Scientist: Here is the chemical problem. This site on the target, an SMI1/KNR4 family protein from Sporosarcina, sets acidic and basic side chains close together around greasy patches. A binder has to answer each charge with its opposite and still cover the oily parts. The binder is a nanobody, numbered sequentially along its chain.
The target sequence: MKHTLKDSSFEFSETEVIYEVLNIGELEDGLFEIEFELTFSFGFLKYSHPFIWINEDIDTLVEQLKKMDEENEGTLSVLSPGVSFAYSKYPHDENVYEFTVFMDTGYINSYMGTESKFGITVVASFDDIERWILSFIK
The starting nanobody: QVQLVESGGGLVQAGGSLRLSCAASGFTVKEYAMYWYRQAPGKEREWVAAIYTRGSYTEYADSVKGRFTISRDNAKNTVYLQMNSLKPEDTAVYYCYVFKGNNYWGQGTQVTVSA

This is the structural model for those sequences.
């Protein structure tokens, strides 16, 4: 099942961030592991990478979402490596954000072997961001 | 400690209405997305409705859209599911759900819709 966060900066924007839950594994009493594929899509151009989160990653993210109103900009981080987020409030609309999703897939073509991030930015409401982040639990 | 207690289930004729309640303790419902699920005998548990943290943003499964309404009363720390135009296919145990570091489910409340 694919879950899409669409850019709403322009009516016909083809920019979107997509994730698809590949597997949910129960580890022990109440602990679980989510394997998902994250896709950056720019119409015909797409880049995808799988990641694994645990329930603590989700909890950490949910707590940070509650605080997005407190600052004009900030970051959302989880415990597992590879995916992170940045936000800034959109001018003249406190419910809308420029929301950036980062992948750090390791040392892609890096001579120095350092971590590298690349990201996709969408304009979306808080409600759409929250719904998108929490869609894996439906 | 997180606890969810559903109530309001019962037997109703097709076309009737019920309102389910989910009383929450151990957390503040306005700060979390809250969900209703249901499970019919011999079927997997399925999502029914969601209410998100910023008030009026709600989402529904296609099978209940236009008939069911999720809401909450933050003062009572309670989430509701208003079910109208009930069909026999709506017969199930209904569960309240929240994710707060872990999955938390209520014990469920039975809804039975007779033809």
């Amino acid at each position: 099942m694919k879950h899409t966060l669409k850019d709403s900066s322009f009516e016909f924007s083809e920019t979107e961030v997509i994730y698809e839950v590949l597997n949910i594994g129960e580890l022990e009493d109440g602990l679980f592991e989510i394997e998902f594929e994250l896709t950056f899509s720019f119409g015909f151009l797409k880049y995808s990478h799988p990641f694994i989160w645990i329930n603590e990653d989700i909890d950490t993210l949910v707590e940070q979402l509650k605080k997005m109103d407190e600052e004009n900009e900030g970051t959302l981080s989880v415990l597992s490596p590879g995916v992170s987020f940045a936000y800034s409030k959109y001018p003249h609309d406190e419910n809308v954000y420029e929301f950036t999703v980062f992948m750090d897939t390791g040392y892609i073509n890096s001579y120095m072997g350092t971590e590298s991030k690349f990201g996709i930015t969408v304009v979306a409401s808080f409600d759409d961001i929250e719904r998108w982040i929490l869609s894996f639990i439906k | 400690q997180v606890q969810l207690v559903e109530s309001g289930g019962g037997l109703v004729q097709a076309g009737g209405s019920l309102r389910l309640s989910c009383a929450a303790s151990g957390f503040t419902v306005k700060e979390y997305a809250m969900y209703w699920y249901r499970q019919a005998p011999g079927k997997e548990r399925e999502w029914v409705a969601a209410i998100y943290t910023r008030g009026s943003y709600t989402e529904y499964a296609d099978s209940v859209k236009g008939r069911f309404t999720i809401s909450r009363d933050n003062a009572k720390n309670t989430v509701y599911l208003q079910m109208n135009s009930l069909k026999p296919e709506d017969t199930a145990v209904y569960y309240c759900y929240v994710f707060k570091g872990n999955n938390y489910w209520g014990q469920g409340t039975q809804v039975t819709v007779s033809a």

Colleague: One caution: the structures and the outcomes here are all computed, and no binding has been measured. Each round tests a swap on the best design so far. At the start, the modelled contacts involve all three CDR loops and some framework.

Scientist: Begin with CDR2. Is Thr53Arg likely to make the binder stickier toward the target?

Colleague: No, it's predicted to be much less sticky, so the starting design stays. Thr53 hydrogen-bonds to the target's Glu130 through both backbone and side chain, and packs against it. With arginine, the model can't settle on a reliable pose. The opposite charge might look attractive beside Glu130, but arginine is far bulkier than threonine and may not fit.

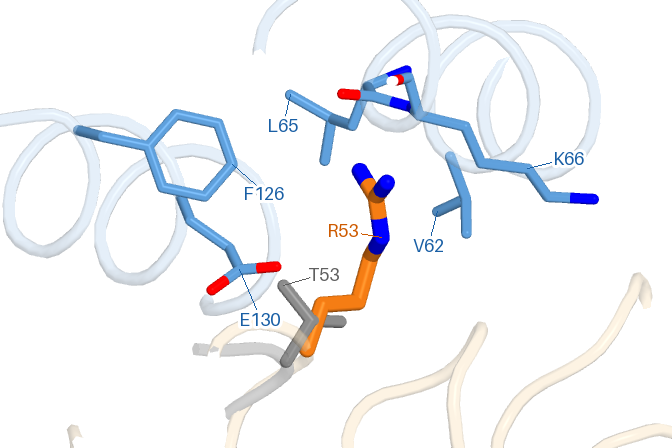
Close-up of Thr53Arg, old side chain gray and new one orange, with the target's Val62, Leu65, Lys66, Phe126 and Glu130 in blue. In every panel, a dashed line is a polar contact in that particular model; a bond that most other predictions lack is treated as absent in the text.

Scientist: Next door in CDR2, how does Arg54Tyr change affinity for the target?

Colleague: It probably lowers it, and by a lot in the predictions; the swap is dropped. Arg54 forms a salt bridge with the target's Asp69, hydrogen-bonds to Asn95 and lies against Phe126. Tyrosine could still stack on a phenylalanine, but it has no positive charge for Asp69, which is my likely reason. The variant's own pose is too uncertain to read.

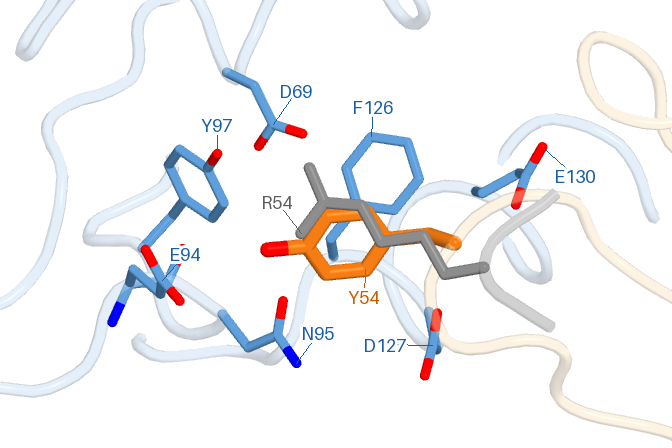
Close-up of Arg54Tyr, laid onto the earlier design's pose, with the target's Asp69, Glu94, Asn95, Tyr97, Phe126, Asp127 and Glu130.

Scientist: Histidine can at least carry some positive charge. Tell me whether Arg54His affects how the binder binds the target.

Colleague: It seems to: predicted binding weakens greatly, and the best design so far is unchanged. The contacts at stake are the same: Asp69, Asn95 and Phe126. Histidine is mostly neutral at ordinary pH, so it's probably a poor stand-in for arginine opposite Asp69. Again the model offers no trustworthy placement.

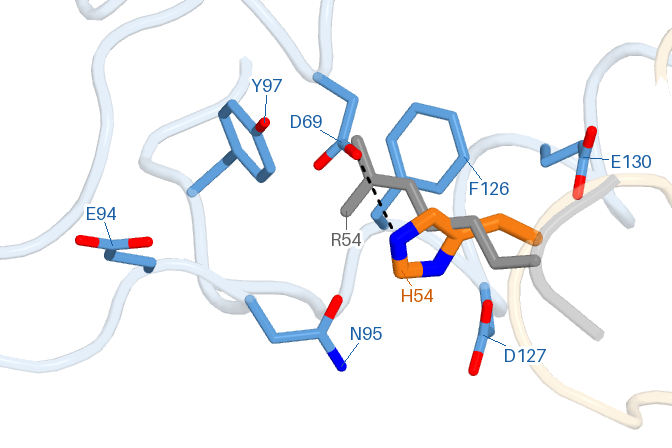
Close-up of Arg54His, with the target's Asp69, Glu94, Asn95, Tyr97, Phe126, Asp127 and Glu130.

Scientist: Further along CDR2, is the Tyr57Glu variant going to bind the target worse?

Colleague: Yes, worse, according to the predictions, so Tyr57 stays. It packs on the target's Asp127 and Arg131 and hydrogen-bonds to Asp128 and Arg131. Glutamate might please Arg131, but it gives up the aromatic ring and brings a negative charge towards two aspartates. That probably costs more than it gains, though the variant's pose is unclear.

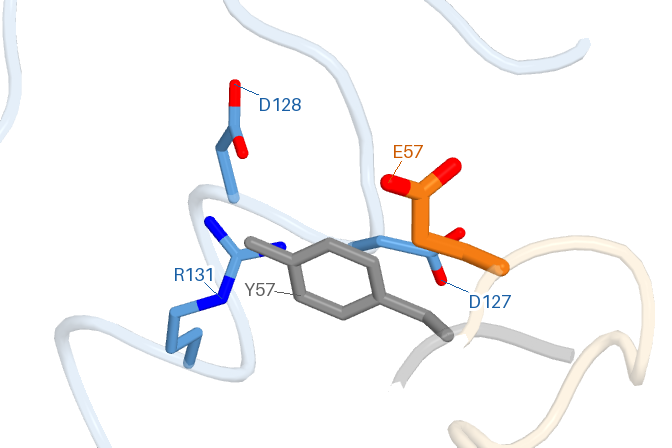
Close-up of Tyr57Glu, with the target's Asp127, Asp128 and Arg131.

Scientist: Over to CDR1. Verdict on Tyr32His?

Colleague: Detrimental, and strongly so by prediction; it isn't kept. Tyr32 packs on the target's Val62 and Lys66 and hydrogen-bonds to Glu63 and Lys66. Histidine is also a ring, but it lacks tyrosine's hydroxyl, which may be what matters here. No dependable pose emerges to show what histidine does instead.

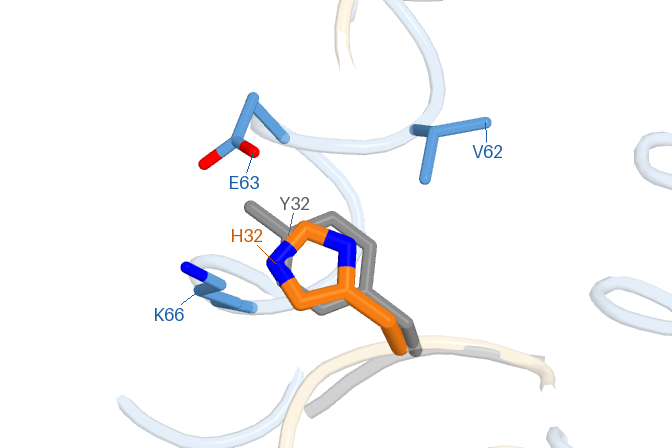
Close-up of Tyr32His, with the target's Val62, Glu63 and Lys66.

Scientist: Back in CDR2, is Glu59Trp likely to make the binder stickier?

Colleague: No, likely far less sticky, as modelled, and Glu59 remains. It makes salt bridges with the target's Arg131 and Lys138, and packs on Arg131. Tryptophan offers plenty of surface but no negative charge for those two bases, which plausibly explains the drop. The model is unsure where the variant sits.

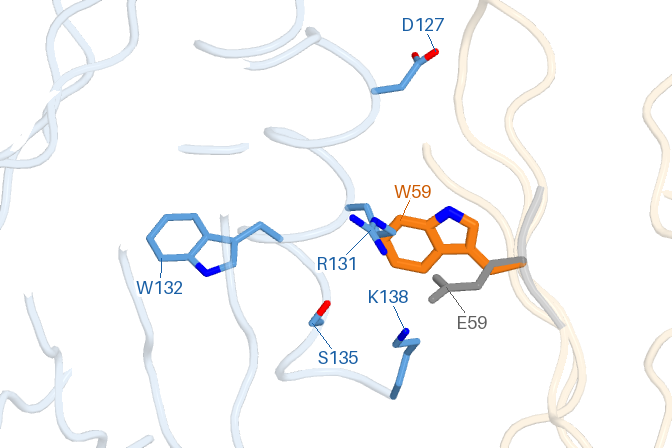
Close-up of Glu59Trp, laid onto the earlier design's pose, with the target's Asp127, Arg131, Trp132, Ser135 and Lys138.

Scientist: Return to CDR1 with a gentler swap that removes only a hydroxyl. How does Tyr32Phe change affinity?

Colleague: It probably lowers it, with a large predicted loss, so tyrosine stays. Phenylalanine keeps the ring that could pack on Val62 and Lys66, but it can't make the hydrogen bonds to Glu63 and Lys66. Together with the histidine result, this suggests that the hydroxyl matters. The pose itself is too doubtful to confirm it.

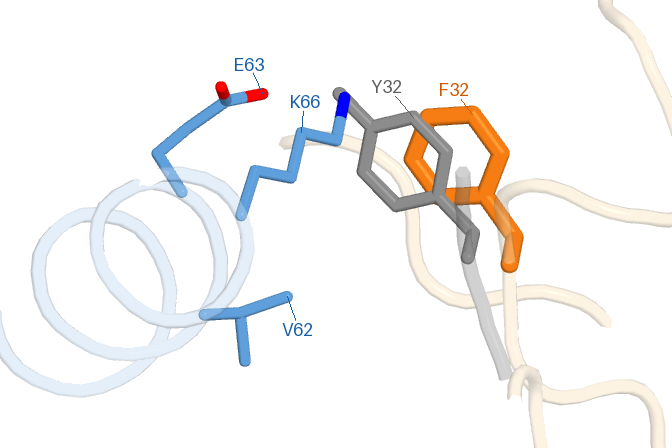
Close-up of Tyr32Phe, with the target's Val62, Glu63 and Lys66.

Scientist: Now CDR3. Tell me whether Asn103Val affects how the binder binds the target.

Colleague: It seems to: predicted binding improves, and this becomes the best design so far. Asn103 packs on the target's Phe32, while Val103 only grazes it. Elsewhere, Tyr52 gains packing on Leu134, Arg54 a hydrogen bond to the target's Tyr97, and the binder's own Tyr97 one to the backbone of Ile137. Against that, Tyr37 loses its bond to that backbone and Glu59 its salt bridge with Arg131. Valine's lower polarity may suit the neighbourhood of Phe32, but these mixed contacts don't really explain the gain.

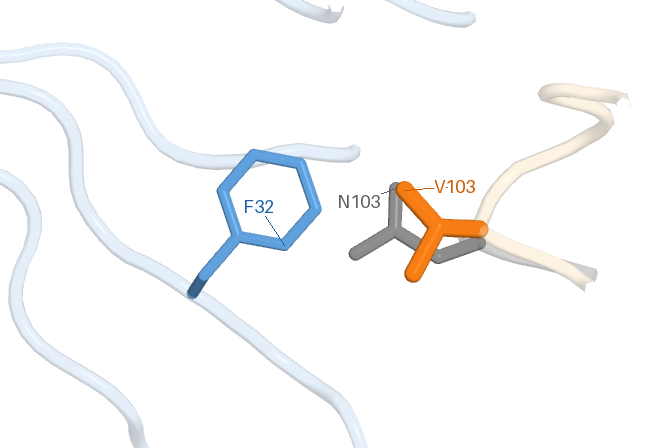
Close-up of Asn103Val, with the target's Phe32.

Scientist: Building on that, is the Tyr35Trp variant in CDR1 going to bind the target worse?

Colleague: No, better, the predictions say, and it's carried forward. Tyr35 packs on the target's Ile137; Trp35 covers both Ile137 and Leu134. A larger aromatic surface over two greasy residues is the probable benefit. It comes even though Arg54 loses its packing on Asp69 and its hydrogen bond to the target's Tyr97.

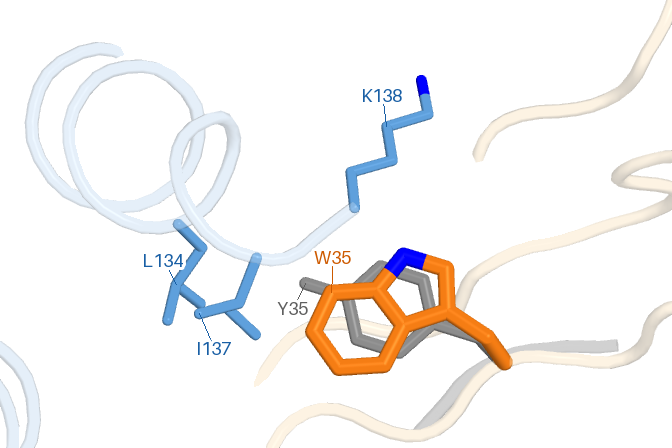
Close-up of Tyr35Trp, with the target's Leu134, Ile137 and Lys138.

Scientist: Would more grease nearby in CDR1 help too? Verdict on Ala33Leu?

Colleague: Detrimental, by a wide predicted margin; alanine stays. Ala33 just brushes the target's Leu134. Leucine matches that residue in character, but its extra bulk may have nowhere to go. With no firm pose for the variant, that remains a guess.

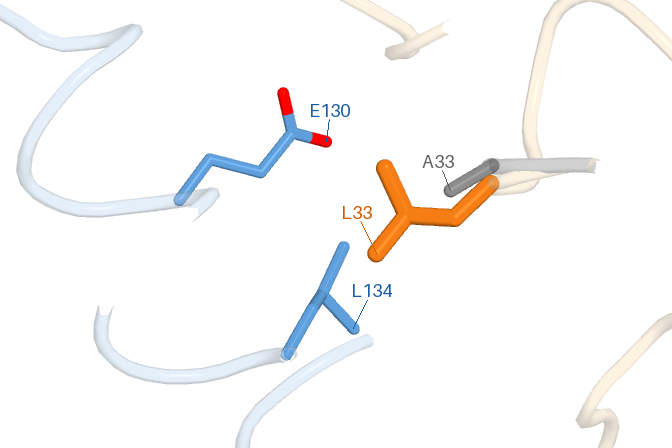
Close-up of Ala33Leu, laid onto the earlier design's pose, with the target's Glu130 and Leu134.

Scientist: In CDR3, is Gly101Ser likely to make the binder stickier?

Colleague: No, likely much less sticky, the model says, so glycine is retained. The contacts don't show why. The backbone at 101 keeps its hydrogen bonds to the target's Asn55 and Asp59, and serine's side chain even adds one to Asp59. Perhaps there's little room for any side chain here, but nothing in the contacts proves it.

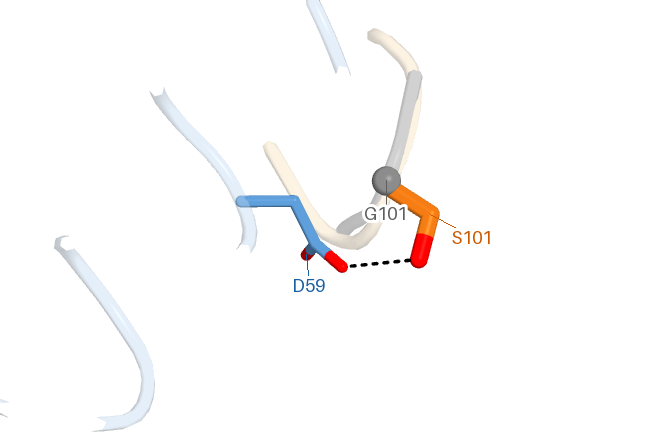
Close-up of Gly101Ser, with the target's Asp59.

Scientist: How does Thr58Val, in CDR2, change affinity?

Colleague: It probably leaves it about the same, on the predictions, and the swap isn't adopted. Neither Thr58 nor Val58 holds a steady contact with the target, so a small effect is unsurprising. Val103 does pack on the target's Phe32 in this model, without a visible payoff.

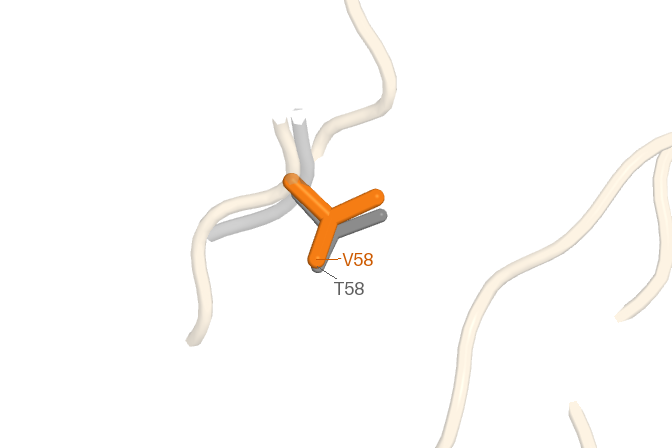
Close-up of Thr58Val, where no target residue is close enough to be drawn.

Scientist: Back to CDR3. Tell me whether Asn102Leu affects how the binder binds the target.

Colleague: It seems to: binding is predicted to improve, and the swap joins the best design so far. Asn102 hydrogen-bonds to the backbone of the target's Gly30. Leu102 gives that up and packs on Gly30 and Leu31 instead. Greasy contact with Leu31 probably outweighs the lost polar one.

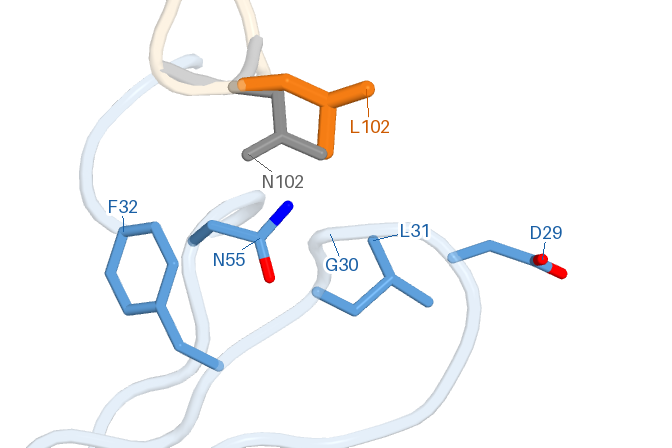
Close-up of Asn102Leu, with the target's Asp29, Gly30, Leu31, Phe32 and Asn55.

Scientist: Glutamate has been tried at 57 in CDR2; now the opposite charge. Is the Tyr57Arg variant going to bind the target worse?

Colleague: Yes, much worse, as computed, so tyrosine stays again. In the current best design, Tyr57 packs on the target's Asp127 and Arg131. Arginine might attract the aspartate, but it would face Arg131 with a like charge and, as with glutamate, the aromatic ring is gone. That's a plausible reason, though the pose is unreliable.

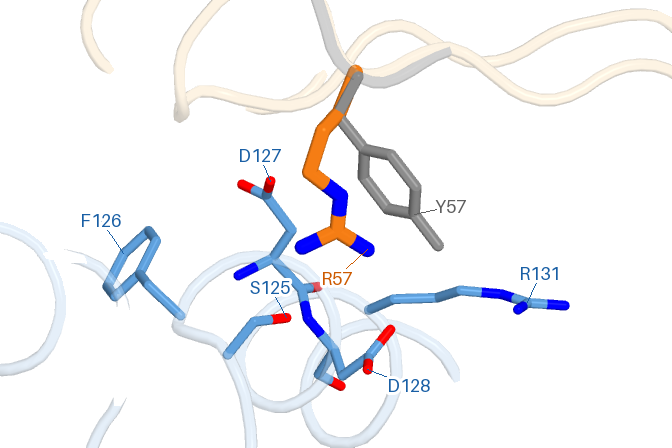
Close-up of Tyr57Arg, laid onto the earlier design's pose, with the target's Ser125, Phe126, Asp127, Asp128 and Arg131.

Scientist: Verdict on Tyr97Leu, in the binder's CDR3?

Colleague: Beneficial, by prediction, and it's carried forward. The binder's Tyr97 hydrogen-bonds to the backbone of the target's Ile137, whereas Leu97 scarcely meets that residue. However, Tyr37 in the framework now makes a hydrogen bond to the same backbone. That replacement may cover the loss, but the contacts don't account for a net gain.

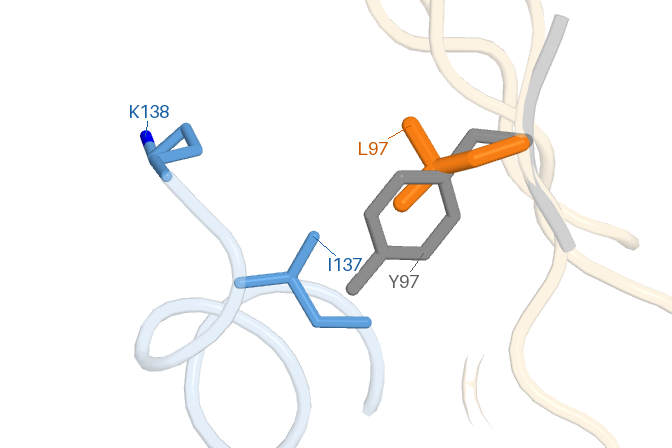
Close-up of Tyr97Leu, with the target's Ile137 and Lys138.

Scientist: One more try at 54 in CDR2, with a small polar side chain. Is Arg54Asn likely to make the binder stickier?

Colleague: No, likely far less sticky in the predictions, and arginine stays. Arg54 has its salt bridge with the target's Asp69 and packs on Asp69 and Phe126. Asn54 turns to Asp127, with a hydrogen bond and packing. Tyr37, Phe99 and Val103 also gain packing, yet none of this compensates. Losing the charge opposite Asp69 is the likeliest reason, and it fits all three replacements tried here.

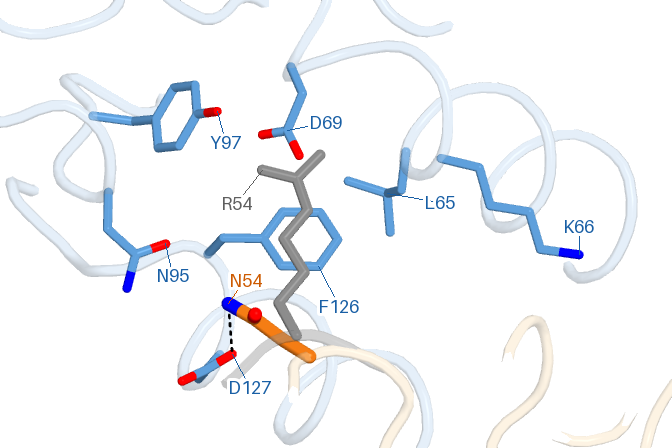
Close-up of Arg54Asn, with the target's Leu65, Lys66, Asp69, Asn95, Tyr97, Phe126 and Asp127.

Scientist: So where does that leave the design?

Colleague: The overall best carries Asn103Val + Tyr35Trp + Asn102Leu + Tyr97Leu, and its predicted binding is far better than the start's. The model places its interface with confidence.
The final nanobody: QVQLVESGGGLVQAGGSLRLSCAASGFTVKEYAMWWYRQAPGKEREWVAAIYTRGSYTEYADSVKGRFTISRDNAKNTVYLQMNSLKPEDTAVYYCLVFKGLVYWGQGTQVTVSA

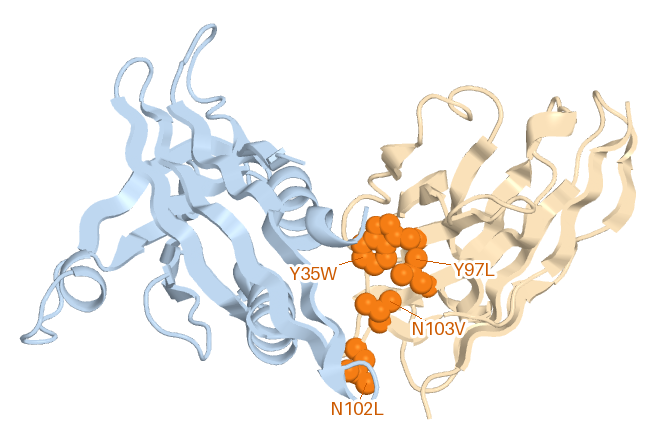
The whole final complex, target pale blue and binder pale orange, with the side chains that differ from the start as orange spheres.

Scientist: What does this target want from a binder, then?

Colleague: The predictions favor keeping CDR2 as a charge-matched, polar anchor. Position 54 wants arginine for Asp69; tyrosine, histidine and asparagine all fall short. Position 59 wants a negative charge near Lys138 and Arg131, judging from one swap. Position 57 favors tyrosine over either charge, and 53 favors a small threonine by Glu130. In CDR1, position 32 wants tyrosine with its hydroxyl, for Glu63 and Lys66.

Scientist: And the greasy side?

Colleague: A broad aromatic at 35 is favored over Leu134 and Ile137, and leucine at 102 beside Leu31. Valine at 103 and leucine at 97 also help in the predictions, for less obvious reasons. Phe99 packs on Phe32, Ile58 and Ile137 in the final model, but no swap tests it. What to avoid is bulk at 33, any side chain at 101 until there's better evidence, and the loss of a matched charge in exchange for mere surface. Position 58 looks indifferent, at least to valine.